The target was tRNA(adenine(34)) deaminase from Pseudomonadota.

Target sequence: MRTPVLQRRRLLVLSAFLPALRAQAVPPGQRWYEAAEAMRRLALSWGDQPYGAVVVQGDRIVGKGPSRVIQRKDPNAHAEREAIRDARERFGAEVLRGAVLYSTSRPCAWCEAAAAEAGIARMIHGADLQDAGAPVR

Starting nanobody, numbered sequentially along the chain: EVQLVESGGGVVQPGRSLRLSCAASGFTISSSEMHWVRQAPGKGLEWIGNIHDDGDTGYNPSLKSLVTISRDDSTNTLYLQMNSLRAEDTAIYYCARATYGEKPRLYWGKGTLVTVSS

Predicted starting complex, target first:
Amino acid sequence: MRTPVLQRRRLLVLSAFLPALRAQAVPPGQRWYEAAEAMRRLALSWGDQPYGAVVVQGDRIVGKGPSRVIQRKDPNAHAEREAIRDARERFGAEVLRGAVLYSTSRPCAWCEAAAAEAGIARMIHGADLQDAGAPVR
Amino acid sequence: EVQLVESGGGVVQPGRSLRLSCAASGFTISSSEMHWVRQAPGKGLEWIGNIHDDGDTGYNPSLKSLVTISRDDSTNTLYLQMNSLRAEDTAIYYCARATYGEKPRLYWGKGTLVTVSS
């Protein structure tokens, strides 16, 4: 998996390099997975489990979830549930309806149930953007 | 009463291996998600890995090549094998049990101290 495409300065000179310095088009969903991966790295930096997730509504990340199981001593603080909790806290429960959950690993049954209860429409996981479908209880 | 008692810690030279044990009572370890976590002096908690009820394991990527988690269901005991120990592996090592449901909870052991020193 490649490092995420970085936004960089506009280049108005040197025609030979301008196309090479523009951000590459990112496949659908890849930038959301990269945000989930950033959450996984954040969790690891805290000594937590190596999982990350984000919740996306439309074209915006509305929830960010690094795993906090170890840091909060709370087995429910899985990355997916943390992302859902963050979205609910920041924007209210309605932002979750129809949203898409992106995870660094396949969500467990407990996280899938929380996603279903929240109204998440799809679960995408892994760098290959596997679509696990609509969550079920 | 759920109890977790870690053992096998002590002073060990760098480069050596050590196996820690976690004796569980009050529940069956093969029906639970079990974890190993450590805390180095002056540092926060660091997750080492887990073993699920079906026996599947997961590991902290920075430790994956150095540790192995296993269990013995007949003795209700969880193990952590650590290889190629370094001074930075000096820590108190804890086992923990995760329960899920309406009132999820982590049950922690008392910890066992491992000191890696020449």

Every structure and outcome here was predicted by computation, and none came from a measurement.

## Round 1: Y59D

Y59D, in the binder's CDR2, was predicted to be tolerated, with about the same affinity. The tyrosine had only grazed target P50, and the aspartate made no lasting contact, so the ring seemed to contribute little. The starting design remained the parent sequence.

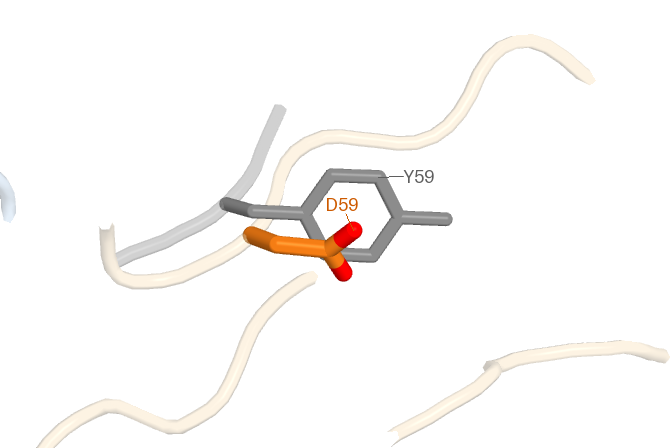
Y59D, with the old side chain in gray and the new in orange; target residues, blue in close-ups, were too distant to be drawn. The close-ups each come from a single predicted structure, whose polar contacts are dashed; the text goes by what most predictions agree on, which may be fewer bonds.

## Round 2: L106M

With L106M in CDR3, predicted affinity rose. Leucine had rested against target K73 and P75, and methionine kept both while also reaching D74 between them. Its longer, unbranched side chain may have followed this target loop more closely. The mutation was carried forward into the parent sequence.

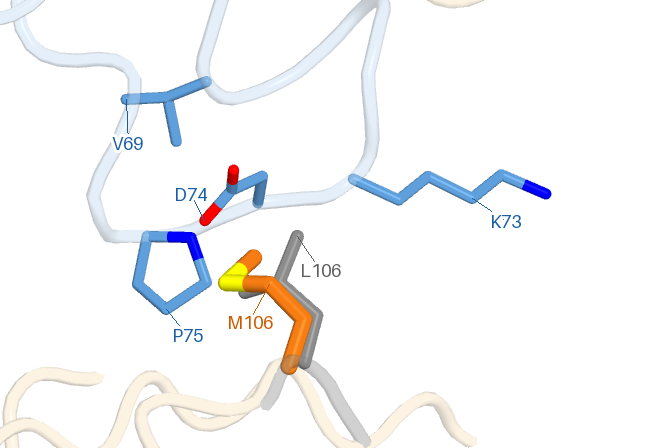
L106M beside target V69, K73, D74 and P75.

## Round 3: G101I

G101I, also in CDR3, was predicted to be severely damaging. Glycine had brushed target W110, whereas isoleucine, for all its added surface, found no consistent partner. Glycine fits tight spaces and allows backbone angles that a branched residue resists, and either property might have mattered here. The glycine stayed.

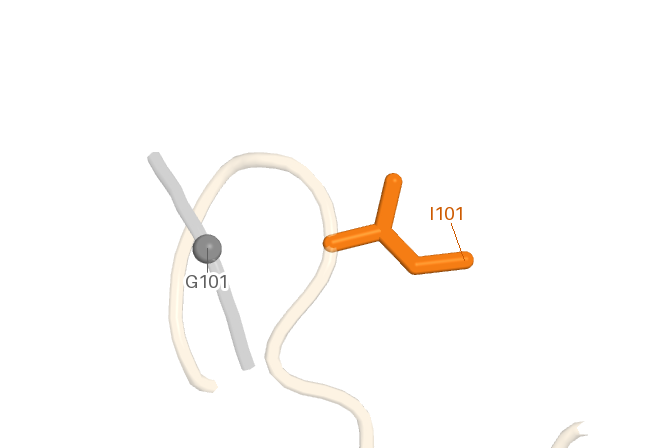
G101I, with the old binder laid onto the new pose and no target residue near enough to draw.

## Round 4: E102K

The CDR3 mutation E102K left predicted binding essentially unchanged. Neither glutamate nor lysine engaged the target steadily, which probably explained how a full charge reversal could matter so little. It was not kept.

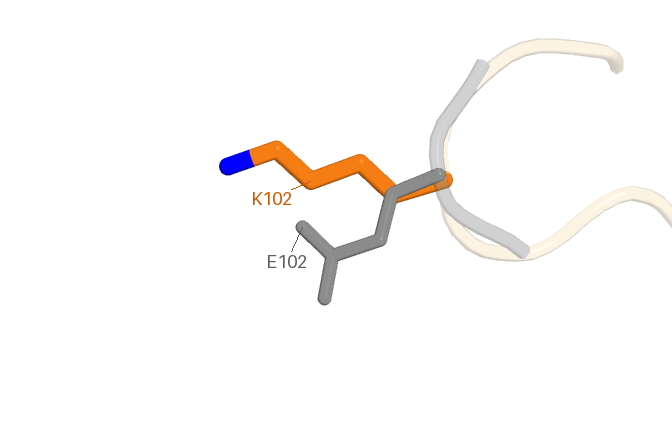
E102K, with no target residue within drawing distance.

## Round 5: G101A

G101A made predicted binding far weaker. Alanine skimmed target W110 just as glycine had, so the contacts did not explain the loss. That a single methyl group was too much suggested, as isoleucine had, a need for glycine's small size or backbone freedom. The parent sequence stood.

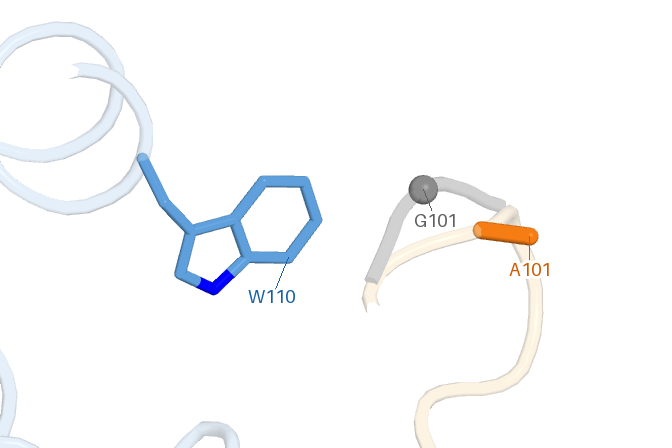
G101A next to target W110.

## Round 6: R105L

After R105L in CDR3, predicted affinity fell sharply. Arginine had made only glancing contact with target P75, yet with leucine the binder could no longer be placed reliably on the target. Perhaps the arginine supported the loop's shape, but its slight contact offered no clear explanation. The mutation was dropped.

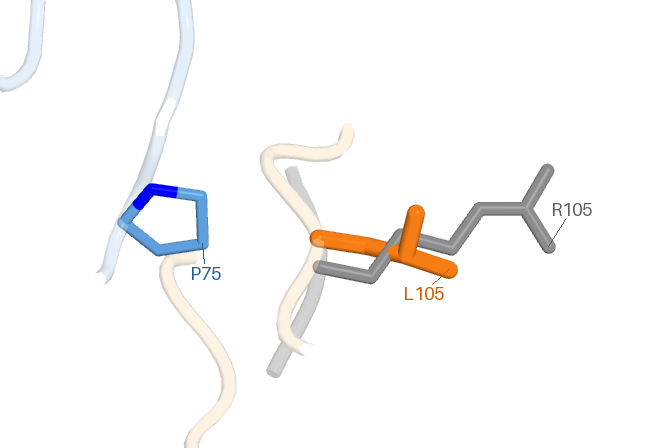
R105L next to target P75.

## Round 7: T99V and K103N

Together, T99V and K103N in CDR3 were computed to be favorable. Little changed at the mutated positions: valine touched target P75 as lightly as threonine had, and neither lysine nor asparagine held a target contact.

The gains appeared nearby, where binder A98 settled against target P75 and the backbone of binder G101 formed a hydrogen bond to target N76. The pair may have adjusted how the loop sat, though neither mutation could be credited alone. Both entered the parent sequence.

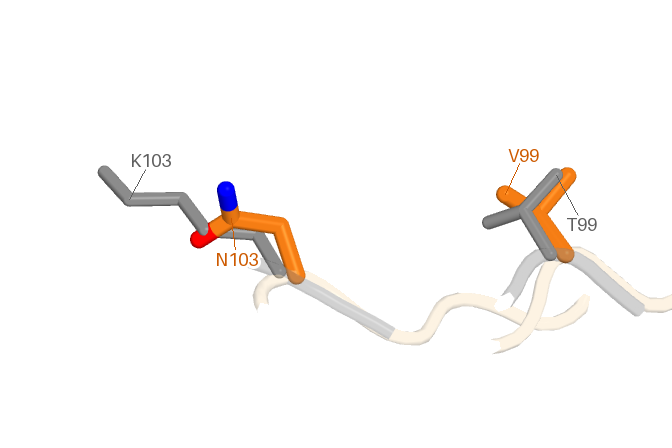
T99V and K103N, with no target residue close enough to appear.

## Round 8: G101Y and M106L

Combining G101Y with M106L greatly decreased predicted affinity. In the parent sequence, binder G101 had bonded to target N76 and M106 had lain against target K73 and P75; the variant had no dependable binding pose. Returning to leucine undid an earlier gain, and tyrosine replaced a glycine that had already proved sensitive. Both could have contributed, and neither was retained.

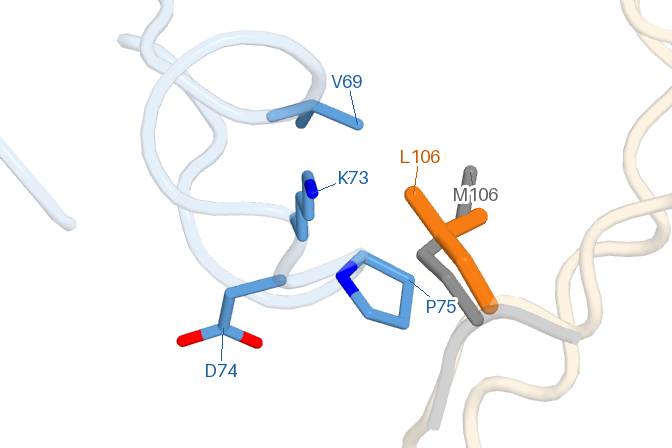
The M106L mutation with target V69, K73, D74 and P75.

## Round 9: Y100F and M106E

Y100F with M106E was computed to be strongly unfavorable. Binder Y100 had leaned on target P75 and H78, and M106 on target K73 and P75, but the new complex was too uncertain for its contacts to be read.

Phenylalanine removed a hydroxyl, while glutamate put a charge in place of nonpolar packing. Target K73 might have looked like a partner for that charge, but the acidic D74 lay next to it. The two effects could not be separated, and the pair was discarded.

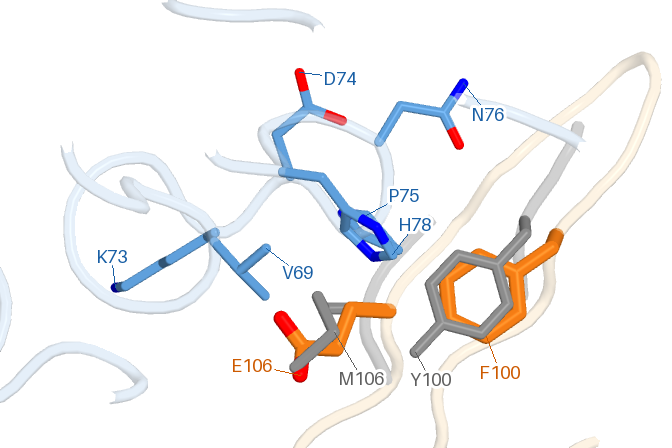
M106E and Y100F laid onto the earlier design's pose, with target V69, K73, D74, P75, N76 and H78.

## Round 10: G101R

Predicted binding was much weaker with G101R. Where glycine had offered a backbone hydrogen bond to target N76, arginine left the binder without a trustworthy placement. A flexible, charged side chain had now fared poorly alongside the nonpolar ones, pointing to geometry more than polarity. The parent sequence kept its glycine.

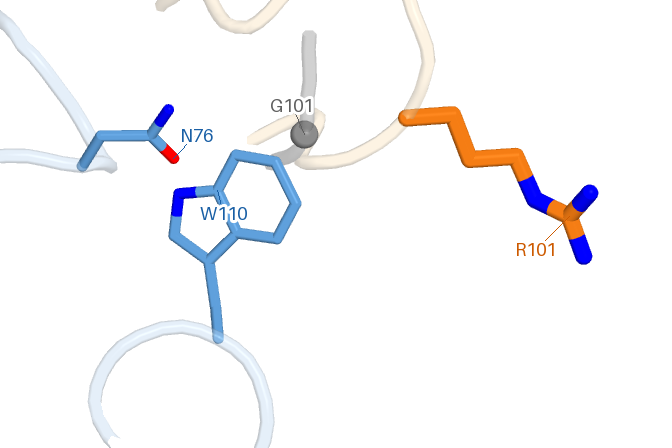
G101R superposed on the earlier design's pose, with target N76 and W110.

## Round 11: G101F and M106Y

G101F and M106Y together sent predicted affinity steeply down. No convincing arrangement emerged to replace the one in which binder G101 met target N76 and M106 met target K73 and P75. Losing glycine could have been sufficient by itself, so this round said little about tyrosine at binder position 106. Neither mutation went forward.

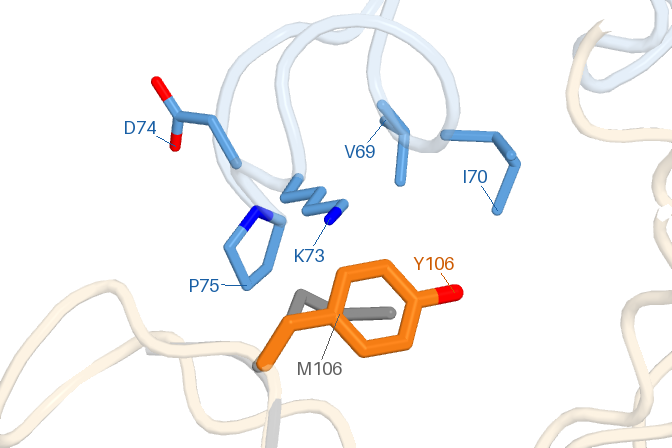
M106Y laid onto the earlier design's pose, with target V69, I70, K73, D74 and P75.

## Round 12: G101H and P104W

The pairing of G101H and P104W was predicted to be highly damaging. Binder P104 had nestled against target P75 and N76, the latter also the partner of binder G101, and the variant's position on the target was unresolved. Bulky rings had replaced both glycine and proline, two residues that strongly shape loops. The tryptophan's own effect remained unknown, and the parent sequence was unchanged.

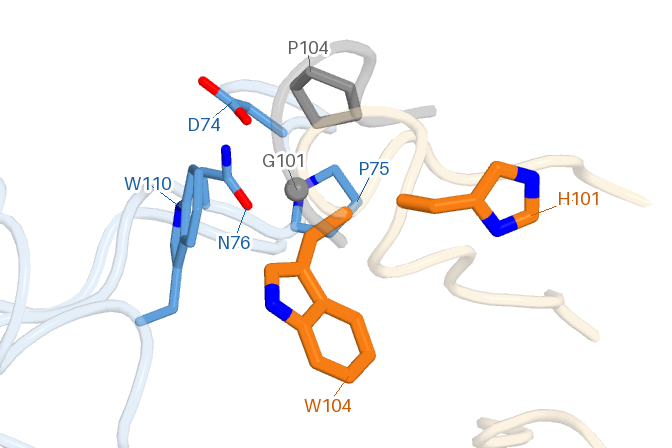
P104W and G101H overlaid on the earlier design's pose, with target D74, P75, N76 and W110.

## Round 13: G58P

G58P in CDR2 increased predicted affinity. This glycine had made no persistent contact, while proline lightly touched target Y51. Elsewhere, the backbone hydrogen bond from binder L45 to target Q71 disappeared. That exchange hardly accounted for the gain; proline may instead have helped by stiffening the backbone in a suitable shape. G58P joined the parent sequence.

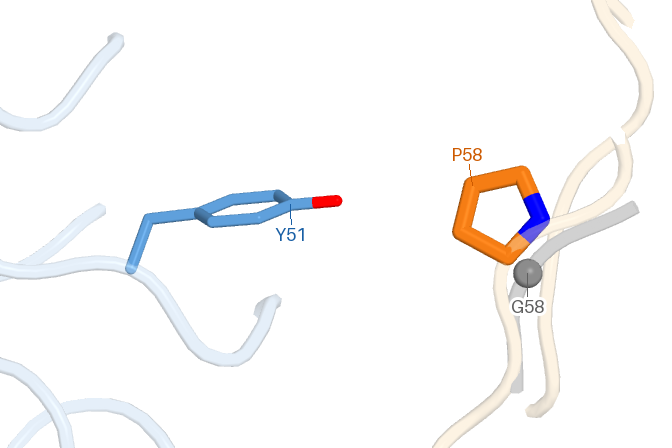
G58P beside target Y51.

## Round 14: H35T

With H35T in CDR1, predicted binding was weaker. Histidine's faint contact with target Q49 gave way to a faint one between threonine and target I70. Binder L45 regained its hydrogen bond to target Q71, but binder P61 and A98 lost their packing against target P50 and P75, respectively. The smaller residue may have let the binder shift, at a cost the restored bond did not repay. Histidine was retained.

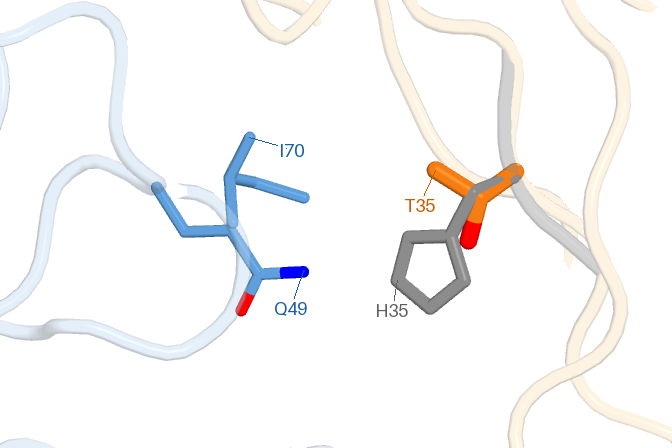
H35T with target Q49 and I70.

## Round 15: E102K

E102K, now made in the updated parent sequence, was again predicted to be tolerated, with no clear change in affinity. Glutamate and lysine each just brushed target W110, consistent with a peripheral position where charge counted for little. The mutation was left out.

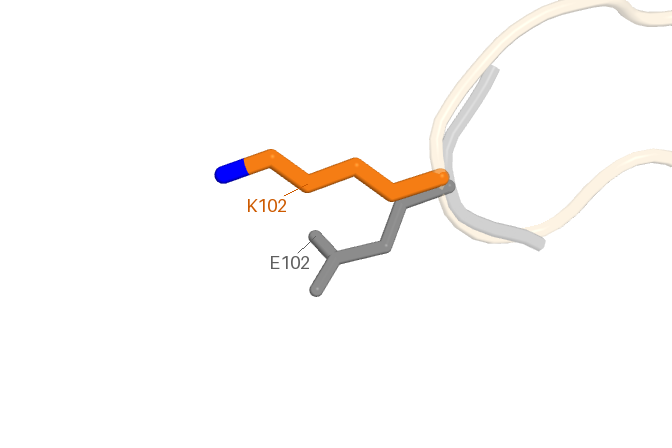
E102K, with no target residue near enough to be shown.

## What the target favored

The best design carried G58P, T99V, K103N and L106M, and its predicted binding was far stronger than that of the starting nanobody, with a confidently modelled interface.

Final sequence: EVQLVESGGGVVQPGRSLRLSCAASGFTISSSEMHWVRQAPGKGLEWIGNIHDDGDTPYNPSLKSLVTISRDDSTNTLYLQMNSLRAEDTAIYYCARAVYGENPRMYWGKGTLVTVSS

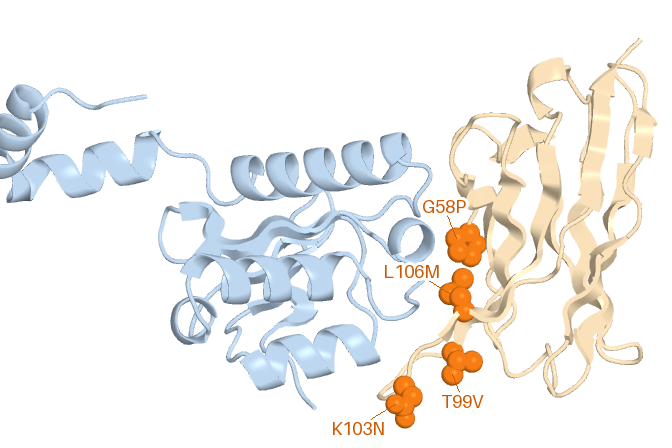
The whole final complex, with the target in pale blue, the binder in pale orange and the side chains that differed from the start as orange spheres.

The predictions favored a binder that used both its framework and CDR3. In the framework, V37, L45 and W47 gathered around target I70. W47 also lay against target Q49 and P50 and shared a backbone-to-backbone hydrogen bond with target G47. Binder P61 met target L44 and P50, and binder W108 met target K73. Nonpolar and aromatic side chains appeared to suit these positions, although no alternatives were tried.

In CDR3, the predictions favored close packing around target P75, supplied by the small A98, aromatic Y100, cyclic P104 and flexible M106, with methionine preferred over leucine. They also favored glycine at binder position 101, its backbone bonded to target N76. Binder P58 and the V99 and N103 pair seemed to help indirectly, while the mutations at binder positions 59 and 102 made little difference.

Above all, the predictions argued against replacing binder G101, even with alanine. They also disfavored R105L, the combination of Y100F and M106E and, less severely, H35T. A residue with only slight target contact was not necessarily free to change.